Interviewer: The target is translation initiation factor SUI1: MARPNKNMFEMGADFDDGWQSDNKGKEKAAGSKEIKAPEKHQLHFAKEKRRGKVVTIVKPFYLSESELKKLLKQLKSKLGTGGTHKENTLEFQGELQEKLKTALEALGFRFKR

The starting design is an 81-residue minibinder: DEEEEESEEDVRRFARYYYRNLYNADREEVRRMIRRTRRRLARIEDEESDRYWRLEWLLKDAREHLLDEFGEEFEEEEEEQ

The two are predicted to dock like this:
């Protein structure tokens, strides 16, 4: 009995507000509270070993705390593994770089080269 | 019956199943998940093991979900079995 997530699709349609006040030179000074559409992200992975266990890290996210928490829950459910967030970063148990990239790209996120 | 050693595979499968269902579970199911996870944790002696690490995170996530979604903190007073 899978929930069809159609309600979340409706929220994504309202992201136009953040773009109107953007004058190219002023964005650096006024854009400190940035929320970006998924396609505007440039994510990268990192890996850490903690007591011999691998943690996969992905950052930076430009989402509200509420949005980041929802994304984290969605990814934990899809991957069947634990995770946590810190500031603009998500961390997951295990070596999950390929699975995370696939899932995040399916949601519209982009990765840094 | 299999009280000797849960394999790492068994714990991994347990955690995977619970994470797939946690955020769609109703209140009673989440409480049941917490109790079962705590019981399994109590049987693991090696707190540095991968098994312990996975269950510890699951327990934390399930307790947070119970509080965030249902407004309840898990209480330990009902350990019947």

Where do they meet?

Designer: Every structure and outcome here is computed, not measured. On binder helix 1, Arg16 and Tyr19 cover the target's Gly80 to Gly82 loop, while Tyr23 meets a target helix at Lys73 and Lys76. On binder helix 3, Trp53 and Trp57 lie against the target's strands, and Asp61 reaches its Lys76.

Interviewer: The first round changes glutamate 48 to isoleucine. This binder loop residue has a backbone hydrogen bond with target Lys53. What happens?

Designer: The design is far less likely to bind, by the model, and has no reliable placement on the target. A branched, hydrophobic side chain may suit this loop poorly.

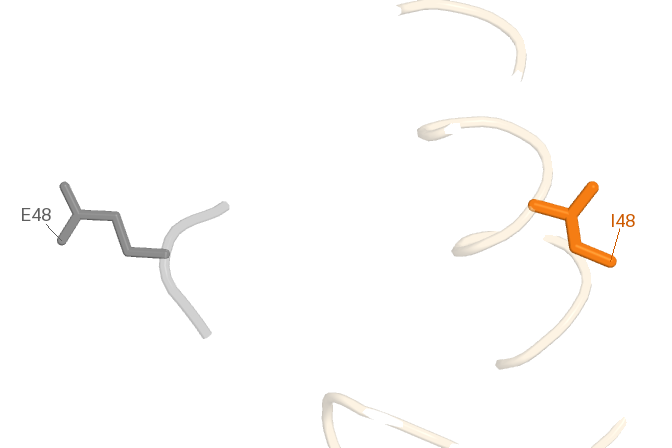
Glutamate 48 to isoleucine, overlaid on the earlier pose, with the old side chain gray, the new orange, and no target residue (blue elsewhere) near enough to draw. Only one of the repeated predictions is pictured each time, with dashes for its possible hydrogen bonds; some don't hold up in repeat predictions, and the text doesn't count them.

Interviewer: What about arginine 20 to threonine with aspartate 61 to threonine? Arg20 grazes target Ser77 and Gly80; Asp61 forms a salt bridge with Lys76.

Designer: The modelled interaction gets much weaker. Thr20 only brushes Ser77, Thr61 trades the salt bridge for a hydrogen bond, and binder Tyr23 loses its packing against Lys76. The missing negative charge may matter, but either replacement could be responsible.

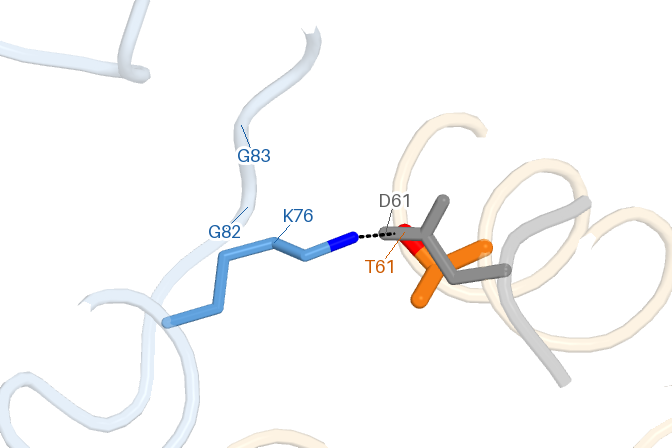
Aspartate 61 to threonine, with target Lys76, Gly82 and Gly83.

Interviewer: And aspartate 61 to lysine, at that same salt bridge?

Designer: It ranks far worse, with no dependable pose. A positive charge probably repels target Lys76.

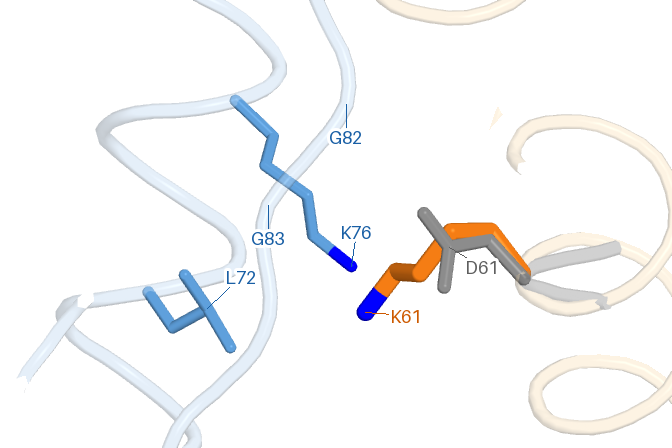
Aspartate 61 to lysine, overlaid on the earlier pose beside target Leu72, Lys76, Gly82 and Gly83.

Interviewer: Next is tyrosine 23 to tryptophan. The tyrosine rests against target Lys73 and Lys76, hydrogen bonding to the latter.

Designer: That is predicted to bind worse. Tryptophan touches both lysines, but the hydrogen bond goes, and binder Asp61 no longer packs against Lys76. Tyrosine's hydroxyl seems useful here.

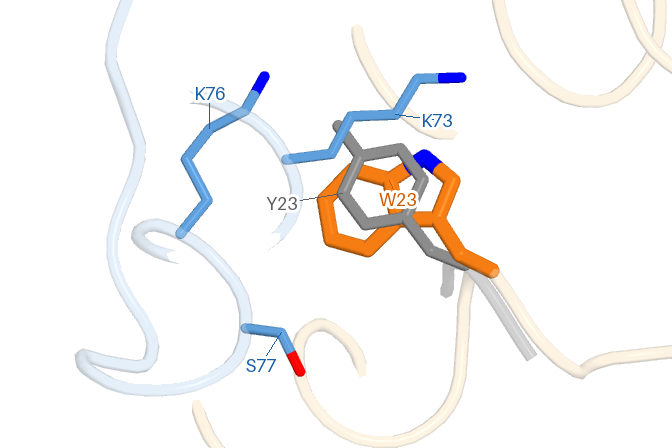
Tyrosine 23 to tryptophan, with target Lys73, Lys76 and Ser77.

Interviewer: How about tyrosine 19 to histidine? The old ring covers target Lys76, Gly80, Thr81 and Gly82.

Designer: It ranks about the same and is not kept. Histidine holds the loop but loses Lys76. New contacts may compensate: binder Arg20 settles against Gly80, and binder Asp50 forms a salt bridge with target Lys53.

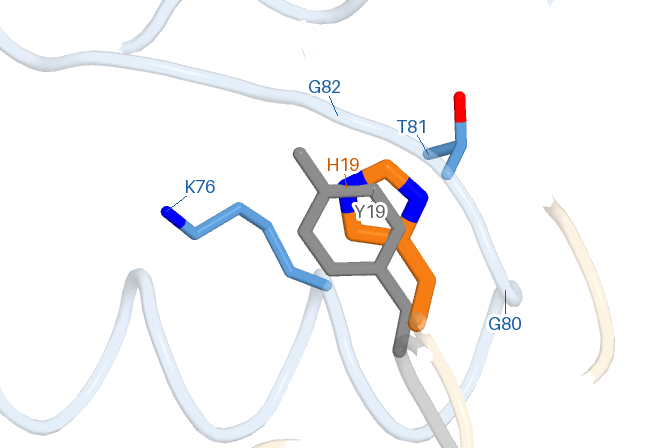
Tyrosine 19 to histidine, with target Lys76, Gly80, Thr81 and Gly82.

Interviewer: And arginine 54 to alanine, where the arginine skims target Thr81 and Gln93?

Designer: Predicted binding hardly changes, so the starting design remains the current lead. Alanine skims Gln93, and the Asp50 bridge to target Lys53 appears again. The long side chain looks dispensable in this setting.

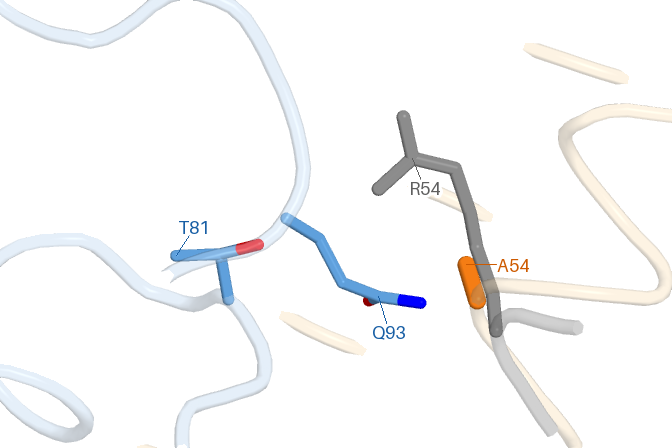
Arginine 54 to alanine, with target Thr81 and Gln93.

Interviewer: What of lysine 60 to arginine? This helix 3 lysine has no consistent target contact.

Designer: The design is more likely to bind, by the model, and becomes the current lead. Arginine has no steady partner either, and binder Asp61 loses packing against target Lys76 while keeping its salt bridge. The contacts don't explain the gain.

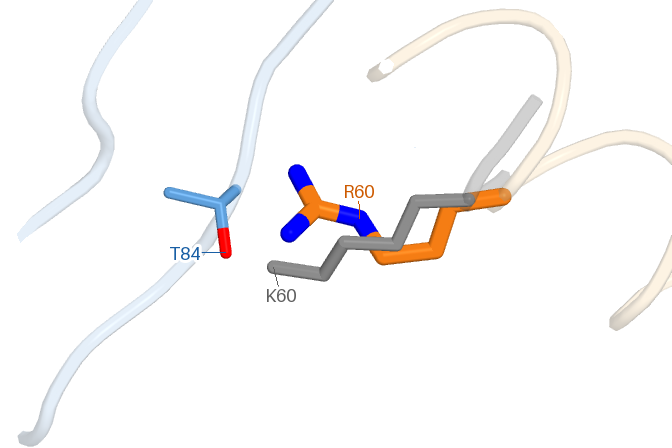
Lysine 60 to arginine, with target Thr84.

Interviewer: The next round pairs glutamate 28 to arginine, on helix 2, with arginine 60 to lysine. Neither old residue touches the target steadily.

Designer: The pair ranks worse, so Arg60 stays. Arg28 finds no lasting contact, and Lys60 just grazes target Gly83. Undoing the previous gain is a plausible cause, though Arg28 may contribute.

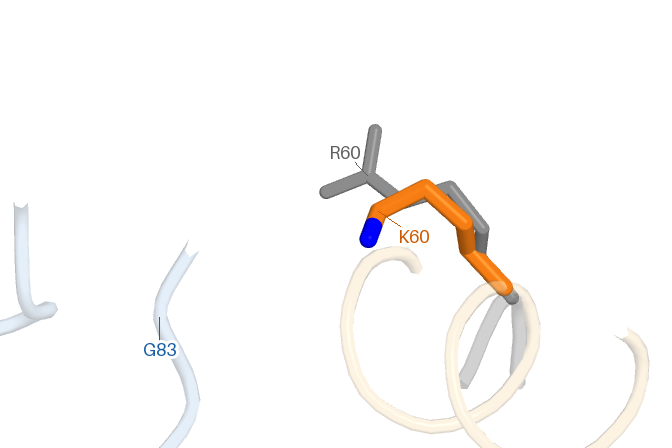
Arginine 60 to lysine, with target Gly83.

Interviewer: What about arginine 54 to leucine? In the current lead, the arginine lies against target Gln93.

Designer: The modelled interaction gets weaker. Leucine only brushes Thr81 and Gln93, although binder Asp61 regains its packing against target Lys76. Looser contact with Gln93 may contribute, but alanine's tolerance earlier suggests that context matters.

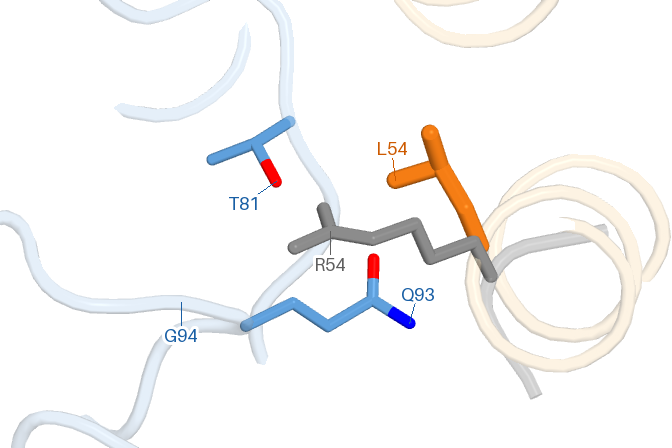
Arginine 54 to leucine, with target Thr81, Gln93 and Gly94.

Interviewer: And alanine 42 to arginine, at a helix 2 position without regular target contact?

Designer: The ranking is essentially unchanged, and alanine stays. Arginine finds no partner either, which probably explains it.

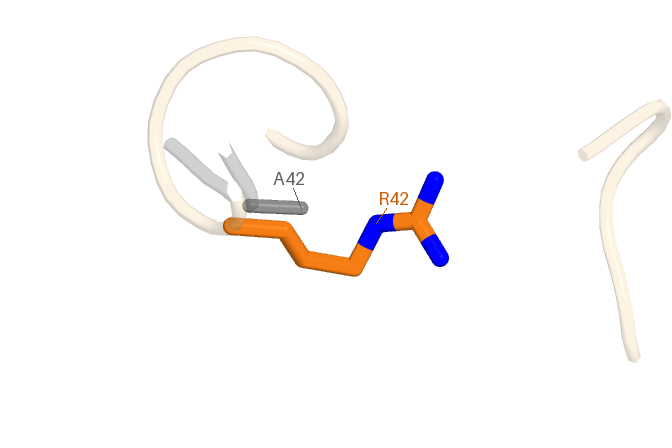
Alanine 42 to arginine, with no target residue near enough to draw.

Interviewer: Now take arginine 16 to tyrosine with aspartate 61 to histidine. Arg16 rests on target Gly80, and Asp61 pairs with Lys76.

Designer: This is predicted to bind far worse. Tyr16 still covers Gly80. His61 touches and hydrogen bonds to Lys76 without a salt bridge, and binder Trp57 loses a contact with target Thr84. Lost charge at 61 fits the earlier rounds, though this one cannot separate the replacements.

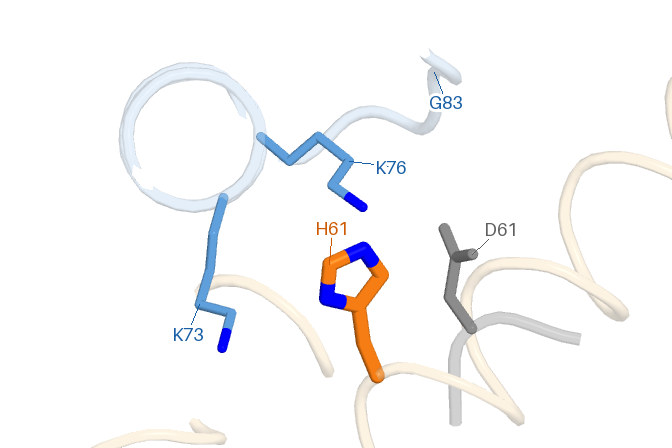
Aspartate 61 to histidine, with target Lys73, Lys76 and Gly83.

Interviewer: How does tryptophan 57 to leucine fare? The tryptophan spans target Gly82, Gly83, Thr84 and Gln93.

Designer: It ranks much worse. Leucine reaches only Gly82 and Gln93. Glycines leave the backbone exposed, and a broad, flat ring probably covers that surface better.

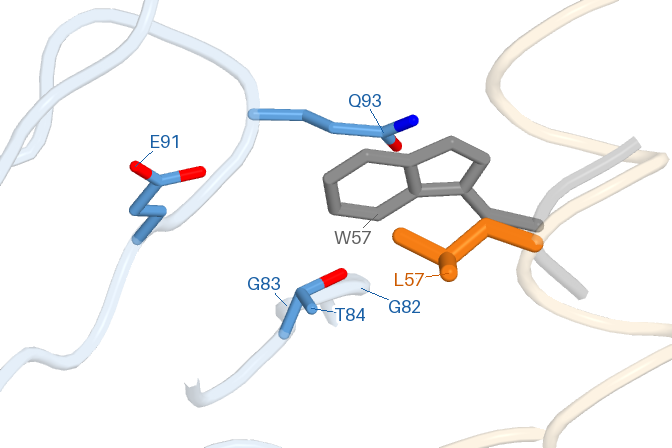
Tryptophan 57 to leucine, with target Gly82, Gly83, Thr84, Glu91 and Gln93.

Interviewer: And tryptophan 53 to asparagine with arginine 54 to leucine? Both old residues contact target Gln93; Trp53 adds a backbone hydrogen bond there and lies against Lys53 and Val55.

Designer: By the model, binding becomes far less likely. Asn53 retains only Lys53, and Leu54 scarcely reaches Gln93. Helix 1 contacts shift too: binder Ala15 and Arg16 meet target Gly80 and Lys78, Tyr23 loses packing against Lys76, and binder Arg12 nears the target's like-charged Lys99. The drop exceeds that of leucine alone, suggesting that the large ring matters.

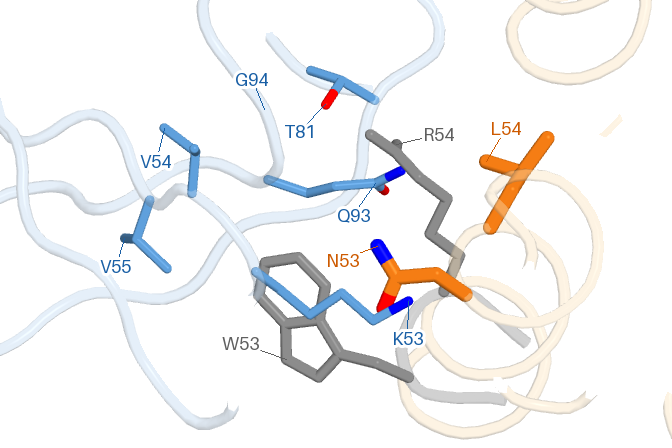
Tryptophan 53 to asparagine and arginine 54 to leucine, with target Lys53, Val55, Thr81 and Gln93.

Interviewer: What about alanine 15 to threonine with aspartate 50 to glutamate? The originals lightly touch target Gly80 and Lys53, respectively.

Designer: The modelled interaction gets stronger, and both join Arg60 in the current lead. Their own contacts stay light, but binder Glu48 gains a salt bridge with Lys53. That may explain the gain, though neither replacement can be credited alone.

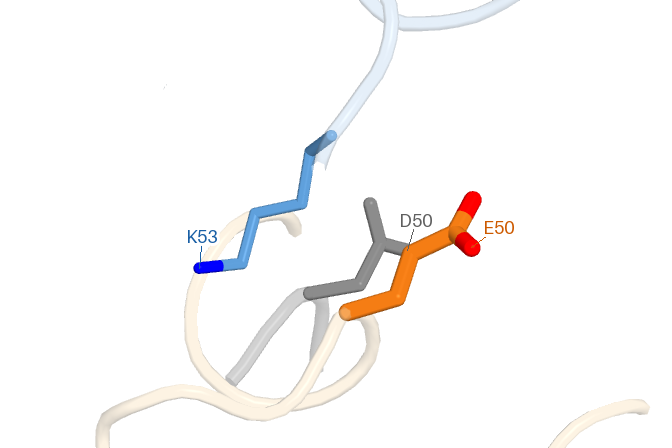
Aspartate 50 to glutamate, with target Lys53.

Interviewer: Next comes arginine 20 to histidine with arginine 54 to leucine. Arg20 grazes target Ser77, and Arg54 rests on Gln93.

Designer: Together they rank far worse. His20 has no stable contact, and Leu54 merely skims target Gly82 and Gln93. Binder Tyr19 loses packing against Gly80 and Thr81, which binder Thr15 takes up. Tyr23 again loses packing against target Lys76, and Arg12 approaches target Lys99. Helix 1 seems to sit less favorably.

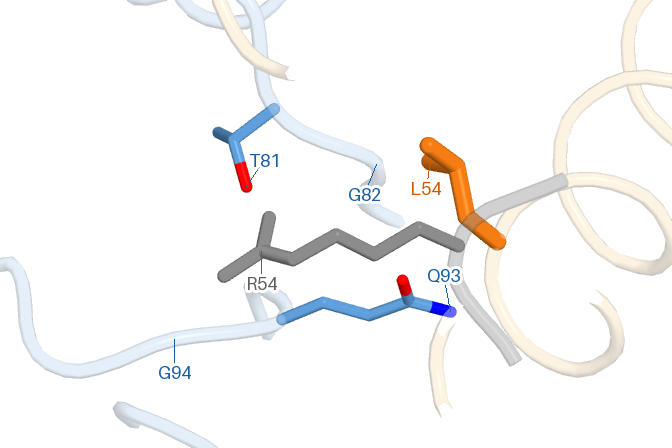
Arginine 54 to leucine, with target Thr81, Gly82, Gln93 and Gly94.

Interviewer: And arginine 54 to leucine alone, at that Gln93 contact in the current lead?

Designer: It is predicted to bind about equally well, and arginine stays. This time leucine keeps the packing against Gln93. That implicates His20, alone or in combination, in the previous round's drop.

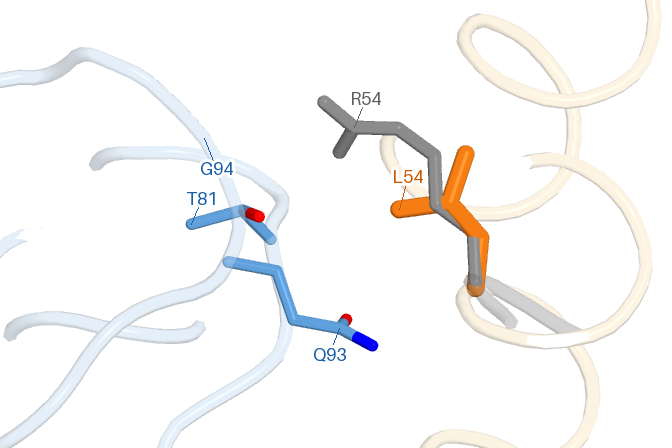
Arginine 54 to leucine, with target Thr81, Gln93 and Gly94.

Interviewer: What of threonine 15 to serine, where the threonine brushes target Gly80?

Designer: The modelled interaction holds about level, and threonine stays. Serine makes the same light contact, so the extra methyl group appears unimportant.

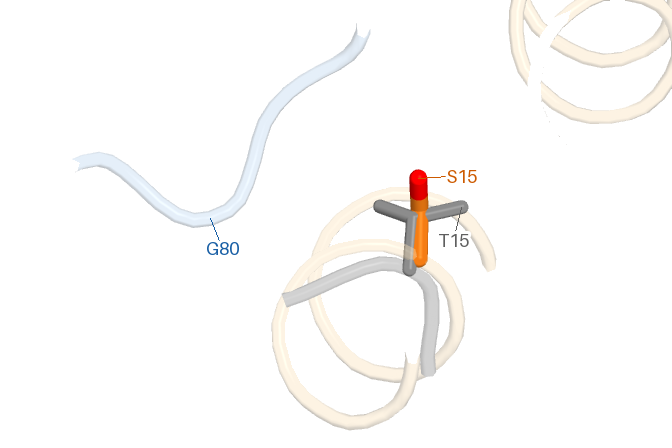
Threonine 15 to serine, with target Gly80.

Interviewer: Which design comes out best overall?

Designer: The one combining lysine 60 to arginine, alanine 15 to threonine and aspartate 50 to glutamate. It ranks far better than the start, with a confidently predicted interface.

Its sequence is: DEEEEESEEDVRRFTRYYYRNLYNADREEVRRMIRRTRRRLARIEDEESERYWRLEWLLRDAREHLLDEFGEEFEEEEEEQ

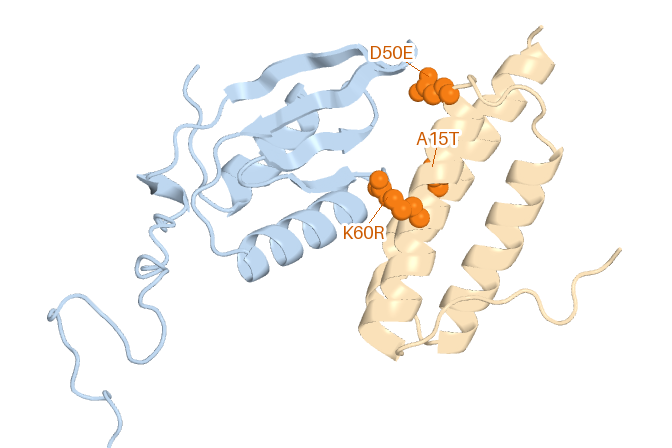
The final complex, target pale blue and binder pale orange, with side chains that differ from the start as orange spheres.

Interviewer: So what does this target want from a binder?

Designer: The predictions favor broad aromatic rings over its strands and glycine-rich loop: tryptophan at binder position 57 and probably 53, and a ring at 19, where histidine does about as well as tyrosine. At 23, they prefer tyrosine, with its hydrogen bond to target Lys76, over tryptophan.

They also favor acidic residues facing the target's positive charges. In the best design, binder Asp61 pairs with target Lys76, and Glu48 with target Arg51 and Lys53. Binder Arg60 and the Thr15 and Glu50 pair are favored despite little direct contact, while Arg16 and Arg54 supply packing against target Gly80 and Gln93.

The predictions argue against shrinking the tryptophans, putting isoleucine at 48, or giving up the negative charge at 61. They also suggest keeping Arg20, although that evidence comes only from paired replacements.